Substitutions in an antibody Fv modelled against a bacterial SCP orthologue domain-containing protein

The target is a bacterial SCP orthologue domain-containing protein.

Target sequence: MPARLQPADPAAVAAALAHDDRSRAELKLLVKHFLAVLSERAPGASVEVRVPPYAAAQVIPGVRHTRGTPPAVVELDATTWIDLATGRLAWSQAMAEGRVRASGERADLSPHLPLGDAPTTS

Starting Fv, numbered sequentially along each chain: VH: QVQLVESGGGVVQPGRSLRLSCASSGFHVLFTSMHWVRQPPGKGLEWVAFIRPYLDITYYSDSVKGRFTISRDNSKNTVYLQMNSLRAEDTALYYCARNANKGAKQNYIDYWGQGTLVTVSS VL: EIVLTQSPSSLSASVQDRVTITCRASQVISSYLAWFQQKPGKAPKLLIYAASNLQSGVPSRFRGSGSGTDFTLTISSLQPEDFATYYCQQYYSFPETFGGGTKVDIK

Predicted starting complex, target first:
């Protein structure tokens, strides 16, 4: 069974989010925090979200991939992942700007973003 | 147990300022969208202000925009409403409320406090 | 701003009556509508979210329906504890708004 990420300490998350120029440690903390939040909200293994060099997680209910068949993949940098997770950036905008590499339609994270409440207006 | 406790209400003269507090427990205000909603005596509910999780992105009703500021202190798990330039029409019972944080598209209020009364009169 | 118009503004009913309250939005809000119950001197309590989903712990006699602009709260068999004021609320866009309320009184 894959190791389960856990949400980070609230004080540490708040401190990292307050900085504009985040250290490598702060980026890693935020990336892992938001992957853990997504894993708790949408547990599964149908999609692998990769945020190199910091972390990856399998999420979203669905059929597990067979041996030799790769999962659906979403790959993006830390800044893009944090902006999507907090709601600063819309999924459709990130895709339109080429900030996300996604394999197929099943790799659409928009139903799960942002992580936390957000108004539905654009 | 989720609990929201408002305080800081009272009787003030027009043009003065007042700060309301919403002490929260059973959840972290960093991870949760929070509202202020008011109810003038004998009247209906009126939405006032909103703050998103993680980021200090805020929204206000037109009747209070420019005069009221919602904020939070994550270390005290408390949300504030700073009310400046108070008017007689601001007289109301002020409720703190939170959104459910049960996954994507869970943007509804699920808990309210008991309210704190603000009376603005000469 | 999205205006929510509740009808009726008040009604009188007897225990075990079927009660229907409507909420009409001034523009399409999909299913982003909630219903709250408020008793005198108390905070509002969530009954229904997403137009039709019953909140945990709310009796099954409460039912929400509708989508788009026209929404209904139905109480299938009114009980003594259901005499209250009911509010709809849209959370589709900012500013969020409430309906004017419907007071349900004992006949």
């Amino acid at each position: 069974m894959p190791a389960r990420l856990q949400p980070a300490d609230p004080a540490a998350v708040a401190a990292a989010l307050a900085h504009d120029d985040r250290s490598r440690a702060e980026l890693k903390l935020l990336v892992k925090h938001f992957l853990a939040v997504l894993s708790e909200r949408a547990p599964g293994a149908s999609v692998e979200v990769r945020v190199p060099p910091y972390a990856a997680a399998q999420v979203i209910p669905g059929v597990r991939h067979t041996r030799g068949t790769p999962p659906a993949v979403v790959e993006l940098d830390a800044t893009t992942w944090i902006d999507l997770a907090t709601g600063r950036l819309a999924w459709s905008q990130a895709m339109a700007e080429g900030r996300v590499r996604a394999s197929g339609e099943r790799a659409d994270l928009s139903p799960h973003l942002p992580l936390g409440d957000a108004p539905t207006t654009s | 147990q989720v609990q929201l406790v408002e305080s800081g209400g009272g009787v003030v003269q027009p043009g003065r300022s007042l700060r309301l507090s919403c002490a929260s427990s059973g959840f972290h205000v960093l991870f949760t969208s929070m509202h202020w909603v008011r109810q003038p005596p004998g009247k209906g509910l009126e939405w006032v202000a909103f703050i998103r999780p993680y980021l200090d992105i805020t929204y206000y009703s037109d009747s209070v925009k420019g005069r009221f500021t919602i904020s939070r202190d994550n270390s005290k798990n408390t949300v504030y409403l700073q009310m400046n330039s108070l008017r007689a029409e601001d007289t109301a019972l002020y409720y703190c409320a939170r959104n459910a944080n049960k996954g994507a598209k869970q943007n509804y209020i699920d808990y309210w406090g008991q309210g704190t009364l603000v009376t603005v009169s000469s | 701003e999205i205006v929510l118009t509740q009808s009726p503004s008040s009604l009188s009913a007897s225990v075990q009556d079927r009660v229907t309250i409507t909420c009409r939005a001034s523009q399409v809000i999909s299913s982003y509508l909630a219903w709250f119950q408020q008793k005198p001197g108390k905070a509002p309590k969530l009954l229904i979210y997403a137009a039709s989903n019953l909140q945990s712990g709310v009796p099954s006699r409460f039912r929400g329906s509708g989508s788009g602009t026209d929404f209904t709260l139905t109480i299938s068999s009114l009980q003594p504890e259901d005499f209250a004021t009911y509010y709809c609320q849209q959370y589709y866009s900012f500013p969020e708004t409430f309906g004017g309320g419907t007071k349900v009184d004992i006949k």

All structures and binding outcomes described here are predicted by computation, and none has been measured.

The first mutant is VH N101Y/K102S. In CDR-H3, N101 hydrogen-bonds to target R41, which K102 only grazes. We would expect this variant to bind on a par with the starting design, which remains the current lead. Y101 lies against target R41 and D117 to P119, while S102 makes no lasting contact. The pose shifts and VL lets go of target T120 and T121, so gains and losses may cancel.

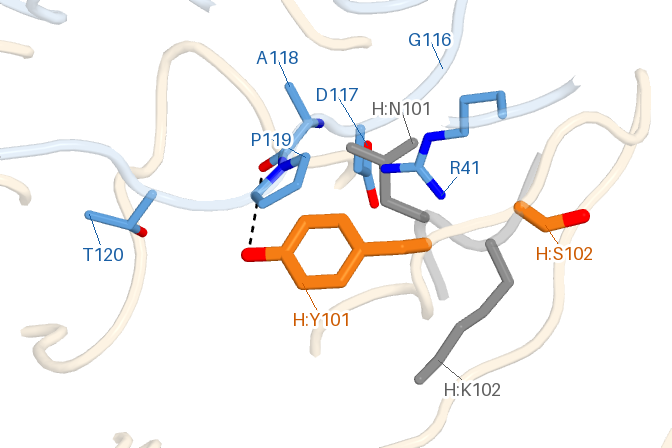
VH N101Y/K102S near target R41 and G116 to T120, with old side chains gray, new ones orange and target residues blue. These views use one predicted model apiece and draw its polar contacts as dashes; some don't hold up in repeat predictions, and the text doesn't count them.

In VH P53L/A100P, the CDR-H2 proline rests on target G116, and the CDR-H3 alanine brushes target D117. Once these substitutions are introduced, the Fv is predicted to be a weaker binder than the current lead. L53 meets target P114 instead, and P100 has no stable partner. The pose moves, and VH Y54 loses its packing on target V13 and H33. Removing one proline and adding another may reshape both loops.

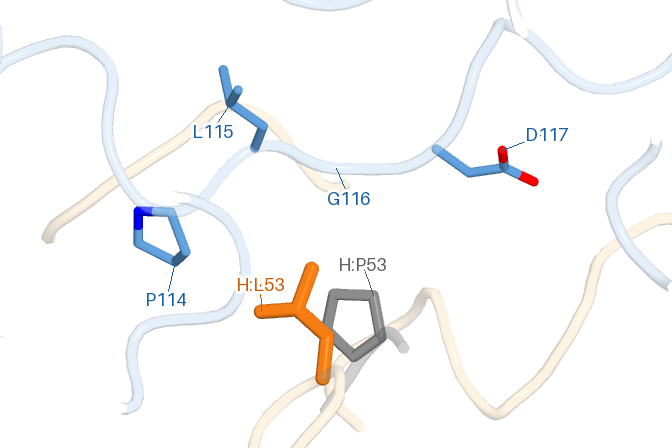
VH P53L beside target P114, L115, G116 and D117.

The next mutant combines VH L55V/A100V with VL Y92N. VH L55 packs against target T86 and R88, VH A100 skims target D117, and the VL Y92 backbone hydrogen-bonds to target T120. As a result of these changes, predicted affinity is gained, and the mutant becomes the current lead. The shorter V55 keeps both partners, V100 stays marginal, and VH N101 now packs on target D117. VL loses its hold on target T120 and some packing on T121, which suggests those contacts are dispensable. No single substitution can be credited.

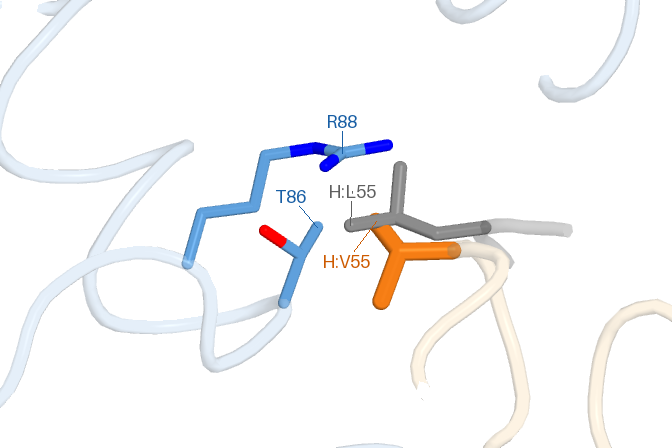
VH L55V beside target T86 and R88.

VH L30M/Y54V/V55Y alters CDR-H1 and CDR-H2. L30 touches target P10, V13 and A14, and V55 touches target T86 and R88. Y54 lies among target V13, L17, F34, T86 and G116, and both packs against and hydrogen-bonds to target H33. The interface is likely to be far worse than that of the current lead. No reliable pose emerges. Valine has neither the reach nor the hydroxyl of Y54, a plausible cause, although the other substitutions may contribute.

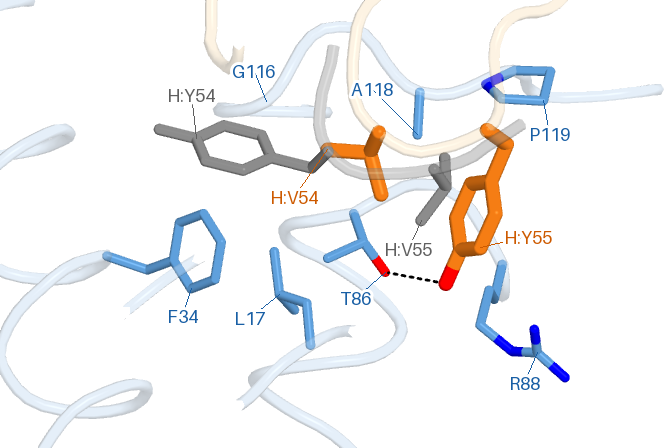
VH Y54V/V55Y with target L17, F34, T86, R88 and G116.

In VH F31L/V55P, the CDR-H1 phenylalanine contacts target P10, H33 and A118, with a backbone hydrogen bond to A118, while V55 sits on target T86 and R88. This mutant is probably a much worse binder than the current lead. It cannot be placed on the target with confidence. Leucine lacks the flat face of the ring and proline constrains the CDR-H2 backbone, so either could be responsible.

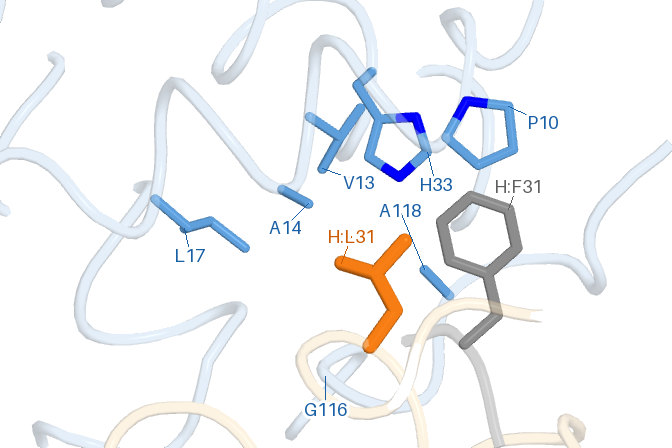
VH F31L near target P10, V13, H33 and A118.

VH R98Q/V100S replaces two CDR-H3 residues that only graze the target, R98 at T120 and V100 at D117. According to the model, the pair probably leaves recognition intact, and the current lead is kept. Neither new residue contacts the target consistently. These side chains appear to add little to the interface, even though one carries a charge.

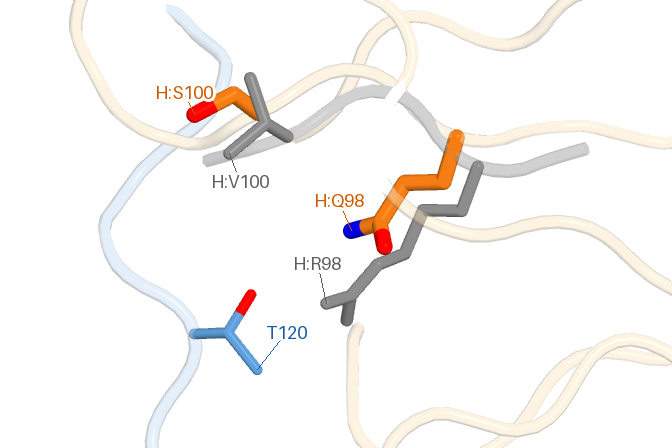
VH R98Q/V100S near target T120.

VH F31L/I57P/G103E spans all three VH loops. F31 lies against target P10, H33 and A118, I57 against target G87 and R88, and G103 lightly against target R41 and D117. For this variant we would expect much weaker binding than for the current lead. L31 only brushes target P10, G116 and D117, P57 loses contact, and E103 scarcely reaches target R41. Both mutants containing F31L fare badly, which points to a need for the ring without isolating it.

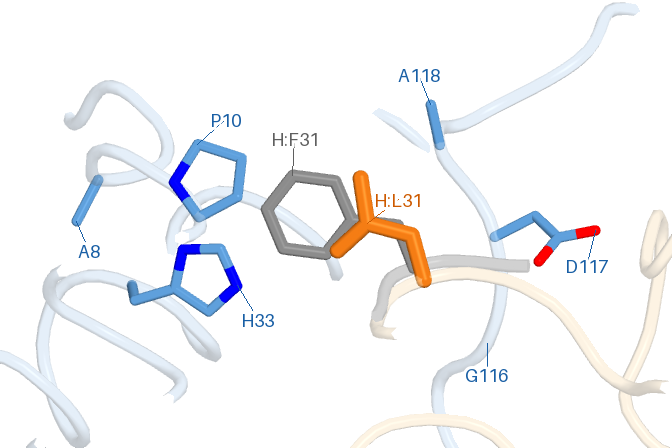
VH F31L near target P10, H33 and G116 to A118.

In VH S33H/G103H, two small residues give way to histidine. The S33 backbone hydrogen-bonds to target D117, and G103 skims target R41 and D117. With both substitutions in place, the Fv is predicted to bind less tightly than the current lead. VH H33 just touches target G116, the bond to D117 is gone, and VH H103 finds no regular partner. There may be too little room for rings beside this target loop.

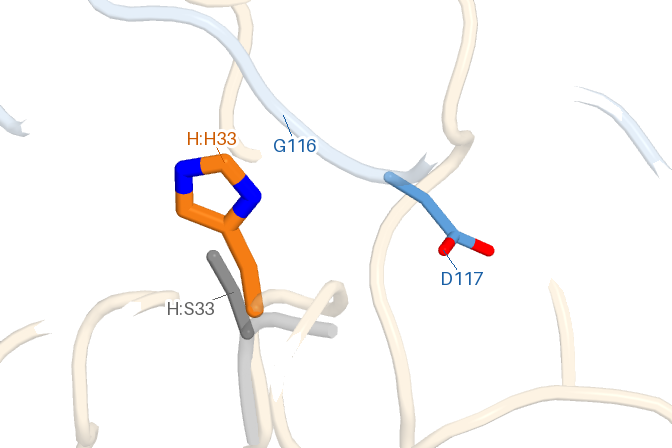
VH S33H beside target G116 and D117.

VH H28F/L30W/N101L makes two CDR-H1 residues larger and one CDR-H3 residue nonpolar. H28 packs on target P10, and L30 on target P10, V13 and A14. N101 lies along target D117 to P119 and hydrogen-bonds to the A118 backbone. Much of the current lead's predicted affinity is lost as a result. The model finds no convincing pose. Tryptophan may crowd the target helix, and leucine cannot form the side-chain hydrogen bonds of asparagine, but these effects cannot be separated.

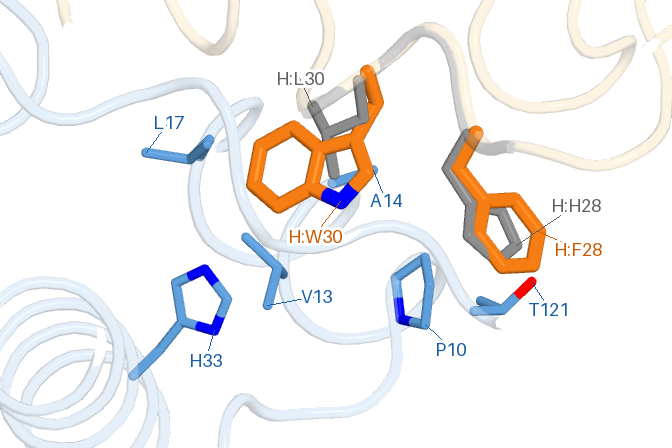
VH H28F/L30W laid onto the current lead's pose, near target P10, V13, A14 and L17.

The next mutant is VH F31T/R52W/V55L. F31 contacts target P10, H33 and A118. R52, in CDR-H2, packs on target P114 and hydrogen-bonds to the L115 backbone, and V55 meets target T86 and R88. The modelled interface is likely to be far poorer than the current lead's. Its geometry is too uncertain to assign contacts. Since the starting design accommodates L55, suspicion falls on the loss of the F31 ring or the rigid bulk of W52.

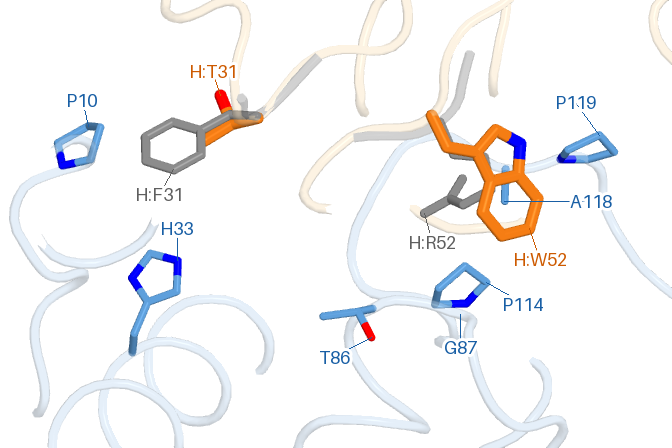
VH F31T/R52W among target P10, H33, T86, P114 and A118.

VH H28Q/V55H changes the residue on target P10 and the residue on target T86 and R88, respectively. This Fv probably binds far worse than the current lead. No trustworthy complex is obtained. Tyrosine, proline and histidine at VH 55 have each appeared in such mutants, so a modest aliphatic side chain may fit best, although H28Q could also be to blame here.

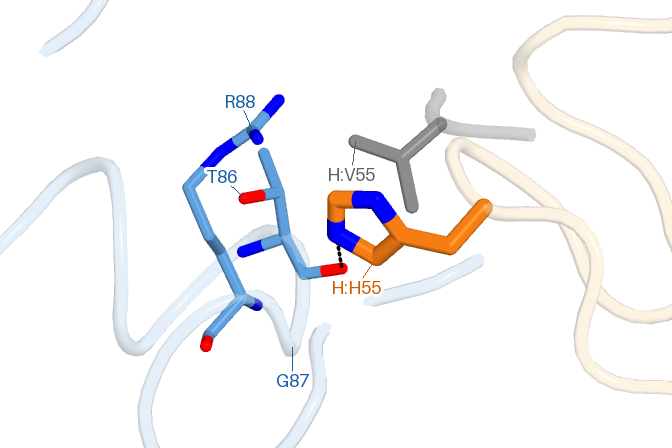
VH V55H beside target T86, G87 and R88.

VH N99L/A104T lies within CDR-H3. N99 hydrogen-bonds to target D117, and A104 makes glancing contact with target R41, L113 and P114. In the model, the pair probably enhances recognition, and this mutant becomes the current lead. L99 packs along target D117, A118 and P119, while T104 only brushes D117. New packing also joins VH S33, H35 and F50 to target A118, P119 and T121, respectively, although VH L30 leaves target P10. Covering the nonpolar alanine and proline may be worth more than an exposed hydrogen bond, but a contribution from T104 cannot be excluded.

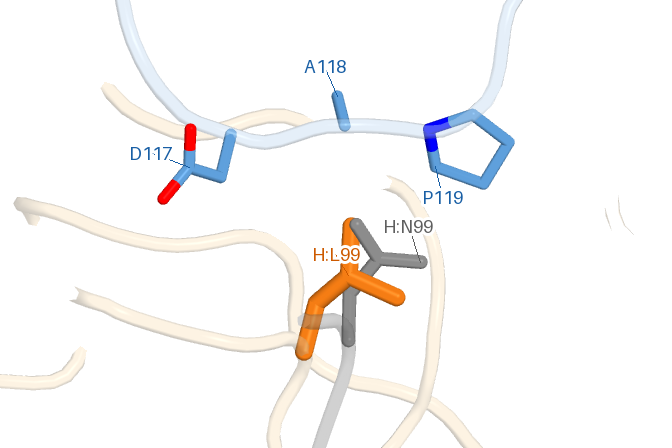
VH N99L against target D117, A118 and P119.

In VH L30F/V100A, the leucine now rests on target V13, A14 and L17, and the valine grazes target D117. We would expect binding far weaker than the current lead's. Both new residues keep the same partners, but VH Y54 loses its packing on target H33 and VH R52 moves from target P114 to A118. The larger F30 may disturb its neighbours, though the contacts do not explain so large a drop.

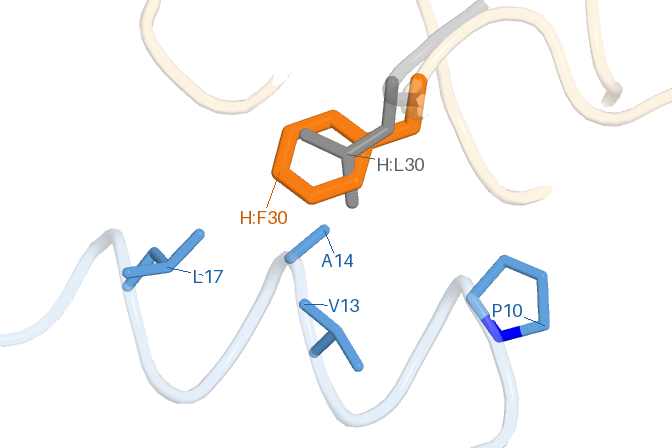
VH L30F against target P10, V13, A14 and L17.

VH L30W/Q106K/N107F combines one CDR-H1 and two CDR-H3 substitutions. L30 packs on target V13, A14 and L17, Q106 skims target D117, and N107 packs on target P119. Once they are introduced, the Fv is predicted to become a much weaker binder than the current lead. Its position on the target is unresolved. Every replacement of L30 so far belongs to a much poorer mutant, consistent with a close fit for leucine, though none was made alone.

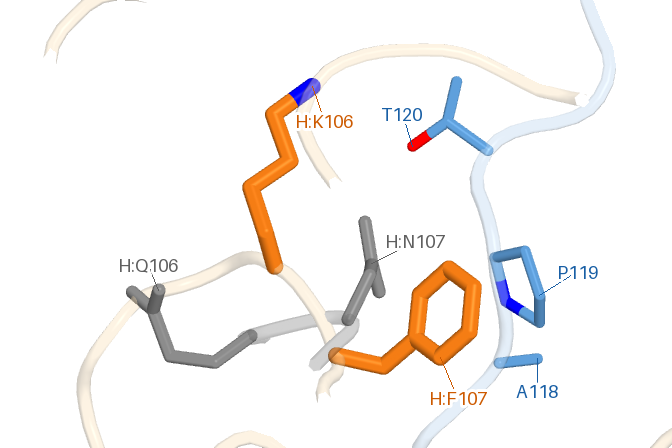
VH Q106K/N107F near target A118, P119 and T120.

VH T32V/V100A changes a CDR-H1 and a CDR-H3 residue, both in only faint contact with target D117. The result is a predicted gain in affinity, and the mutant becomes the current lead. V32 has no steady target contact and A100 remains marginal. VH N101, however, gains hydrogen bonds to target R41 and the D117 backbone, and VH R52 packs on target A118, while VH L99 leaves D117. The benefit is probably indirect, through loop positioning. Because V100A is accommodated here, L30F looks the likelier cause of the earlier loss with L30F/V100A.

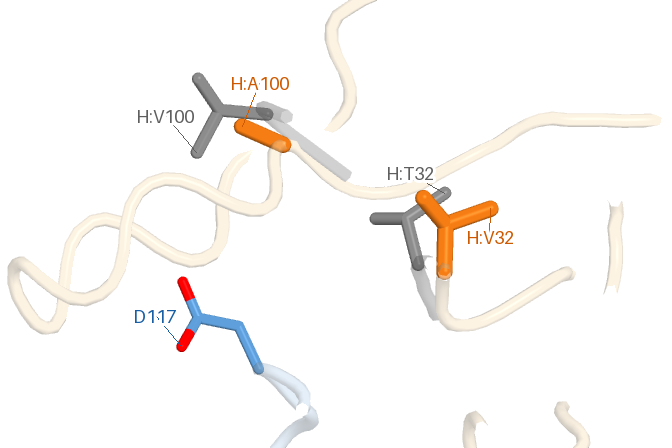
VH T32V/V100A near target D117.

In VH R52Q/G103K, the arginine packs on target A118, and the glycine backbone hydrogen-bonds to target D117. The interface is likely to be much worse than that of the current lead. Q52 hardly reaches A118, K103 only grazes target R41, and the bonds from VH 103 to D117 and from VH N107 to the A118 backbone disappear. Glutamate, histidine and lysine at VH 103 all accompany losses, suggesting a need for glycine's small size or flexibility, although R52Q may share the blame.

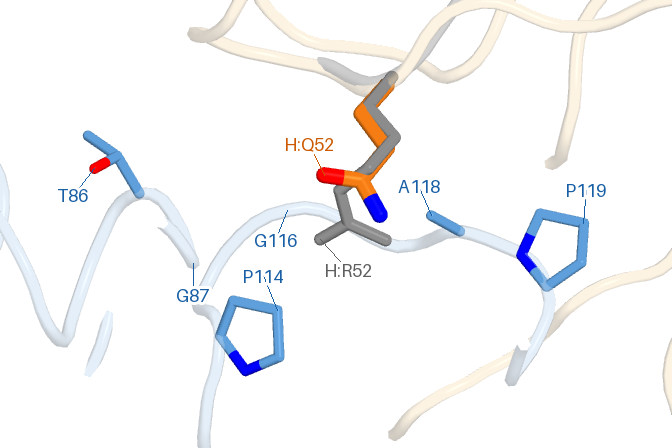
VH R52Q near target T86, G87, P114, G116 and A118.

The best design overall is therefore the one obtained with VH T32V/V100A. It differs from the start by VH T32V/L55V/N99L/A104T and VL Y92N, with VH 100 back at alanine. It has a confidently modelled interface and is predicted to bind far better than the starting Fv.

Final sequence: VH: QVQLVESGGGVVQPGRSLRLSCASSGFHVLFVSMHWVRQPPGKGLEWVAFIRPYVDITYYSDSVKGRFTISRDNSKNTVYLQMNSLRAEDTALYYCARLANKGTKQNYIDYWGQGTLVTVSS VL: EIVLTQSPSSLSASVQDRVTITCRASQVISSYLAWFQQKPGKAPKLLIYAASNLQSGVPSRFRGSGSGTDFTLTISSLQPEDFATYYCQQYNSFPETFGGGTKVDIK

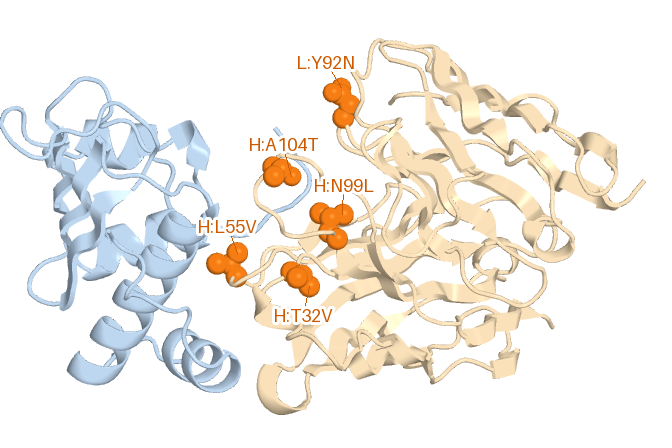
The whole final complex, with the target pale blue, the binder pale orange and side chains that differ from the start as orange spheres.

The predictions favor a binder that covers the target's helical patch and its D117 to T121 loop together, mainly through VH. On the patch formed by target P10, V13, A14, L17, H33 and F34, they favor VH H28, a leucine at VH 30, and the aromatic rings of VH F31 and Y54, the last also hydrogen-bonding to target H33. Beside target T86 and R88, a compact aliphatic residue such as VH V55 is preferred.

Along the loop, target A118 and P119 suit nonpolar packing from VH L99, supported by VH S33, H35, F50 and R52 and by VL E96, while VH Y59 and VL F94 meet target T121. Target R41, D117 and the A118 backbone take hydrogen bonds from VH N101 and N107 and the backbone of VH K102 and G103.

The predictions disfavor aromatic bulk at VH 30, loss of the rings at VH 31 and 54, ring-shaped residues at VH 55, enlargement of VH S33 or G103, and replacement of VH R52 or P53, while VH 98 and 100 appear more tolerant. Each of these preferences is inferred from substitutions made in combination.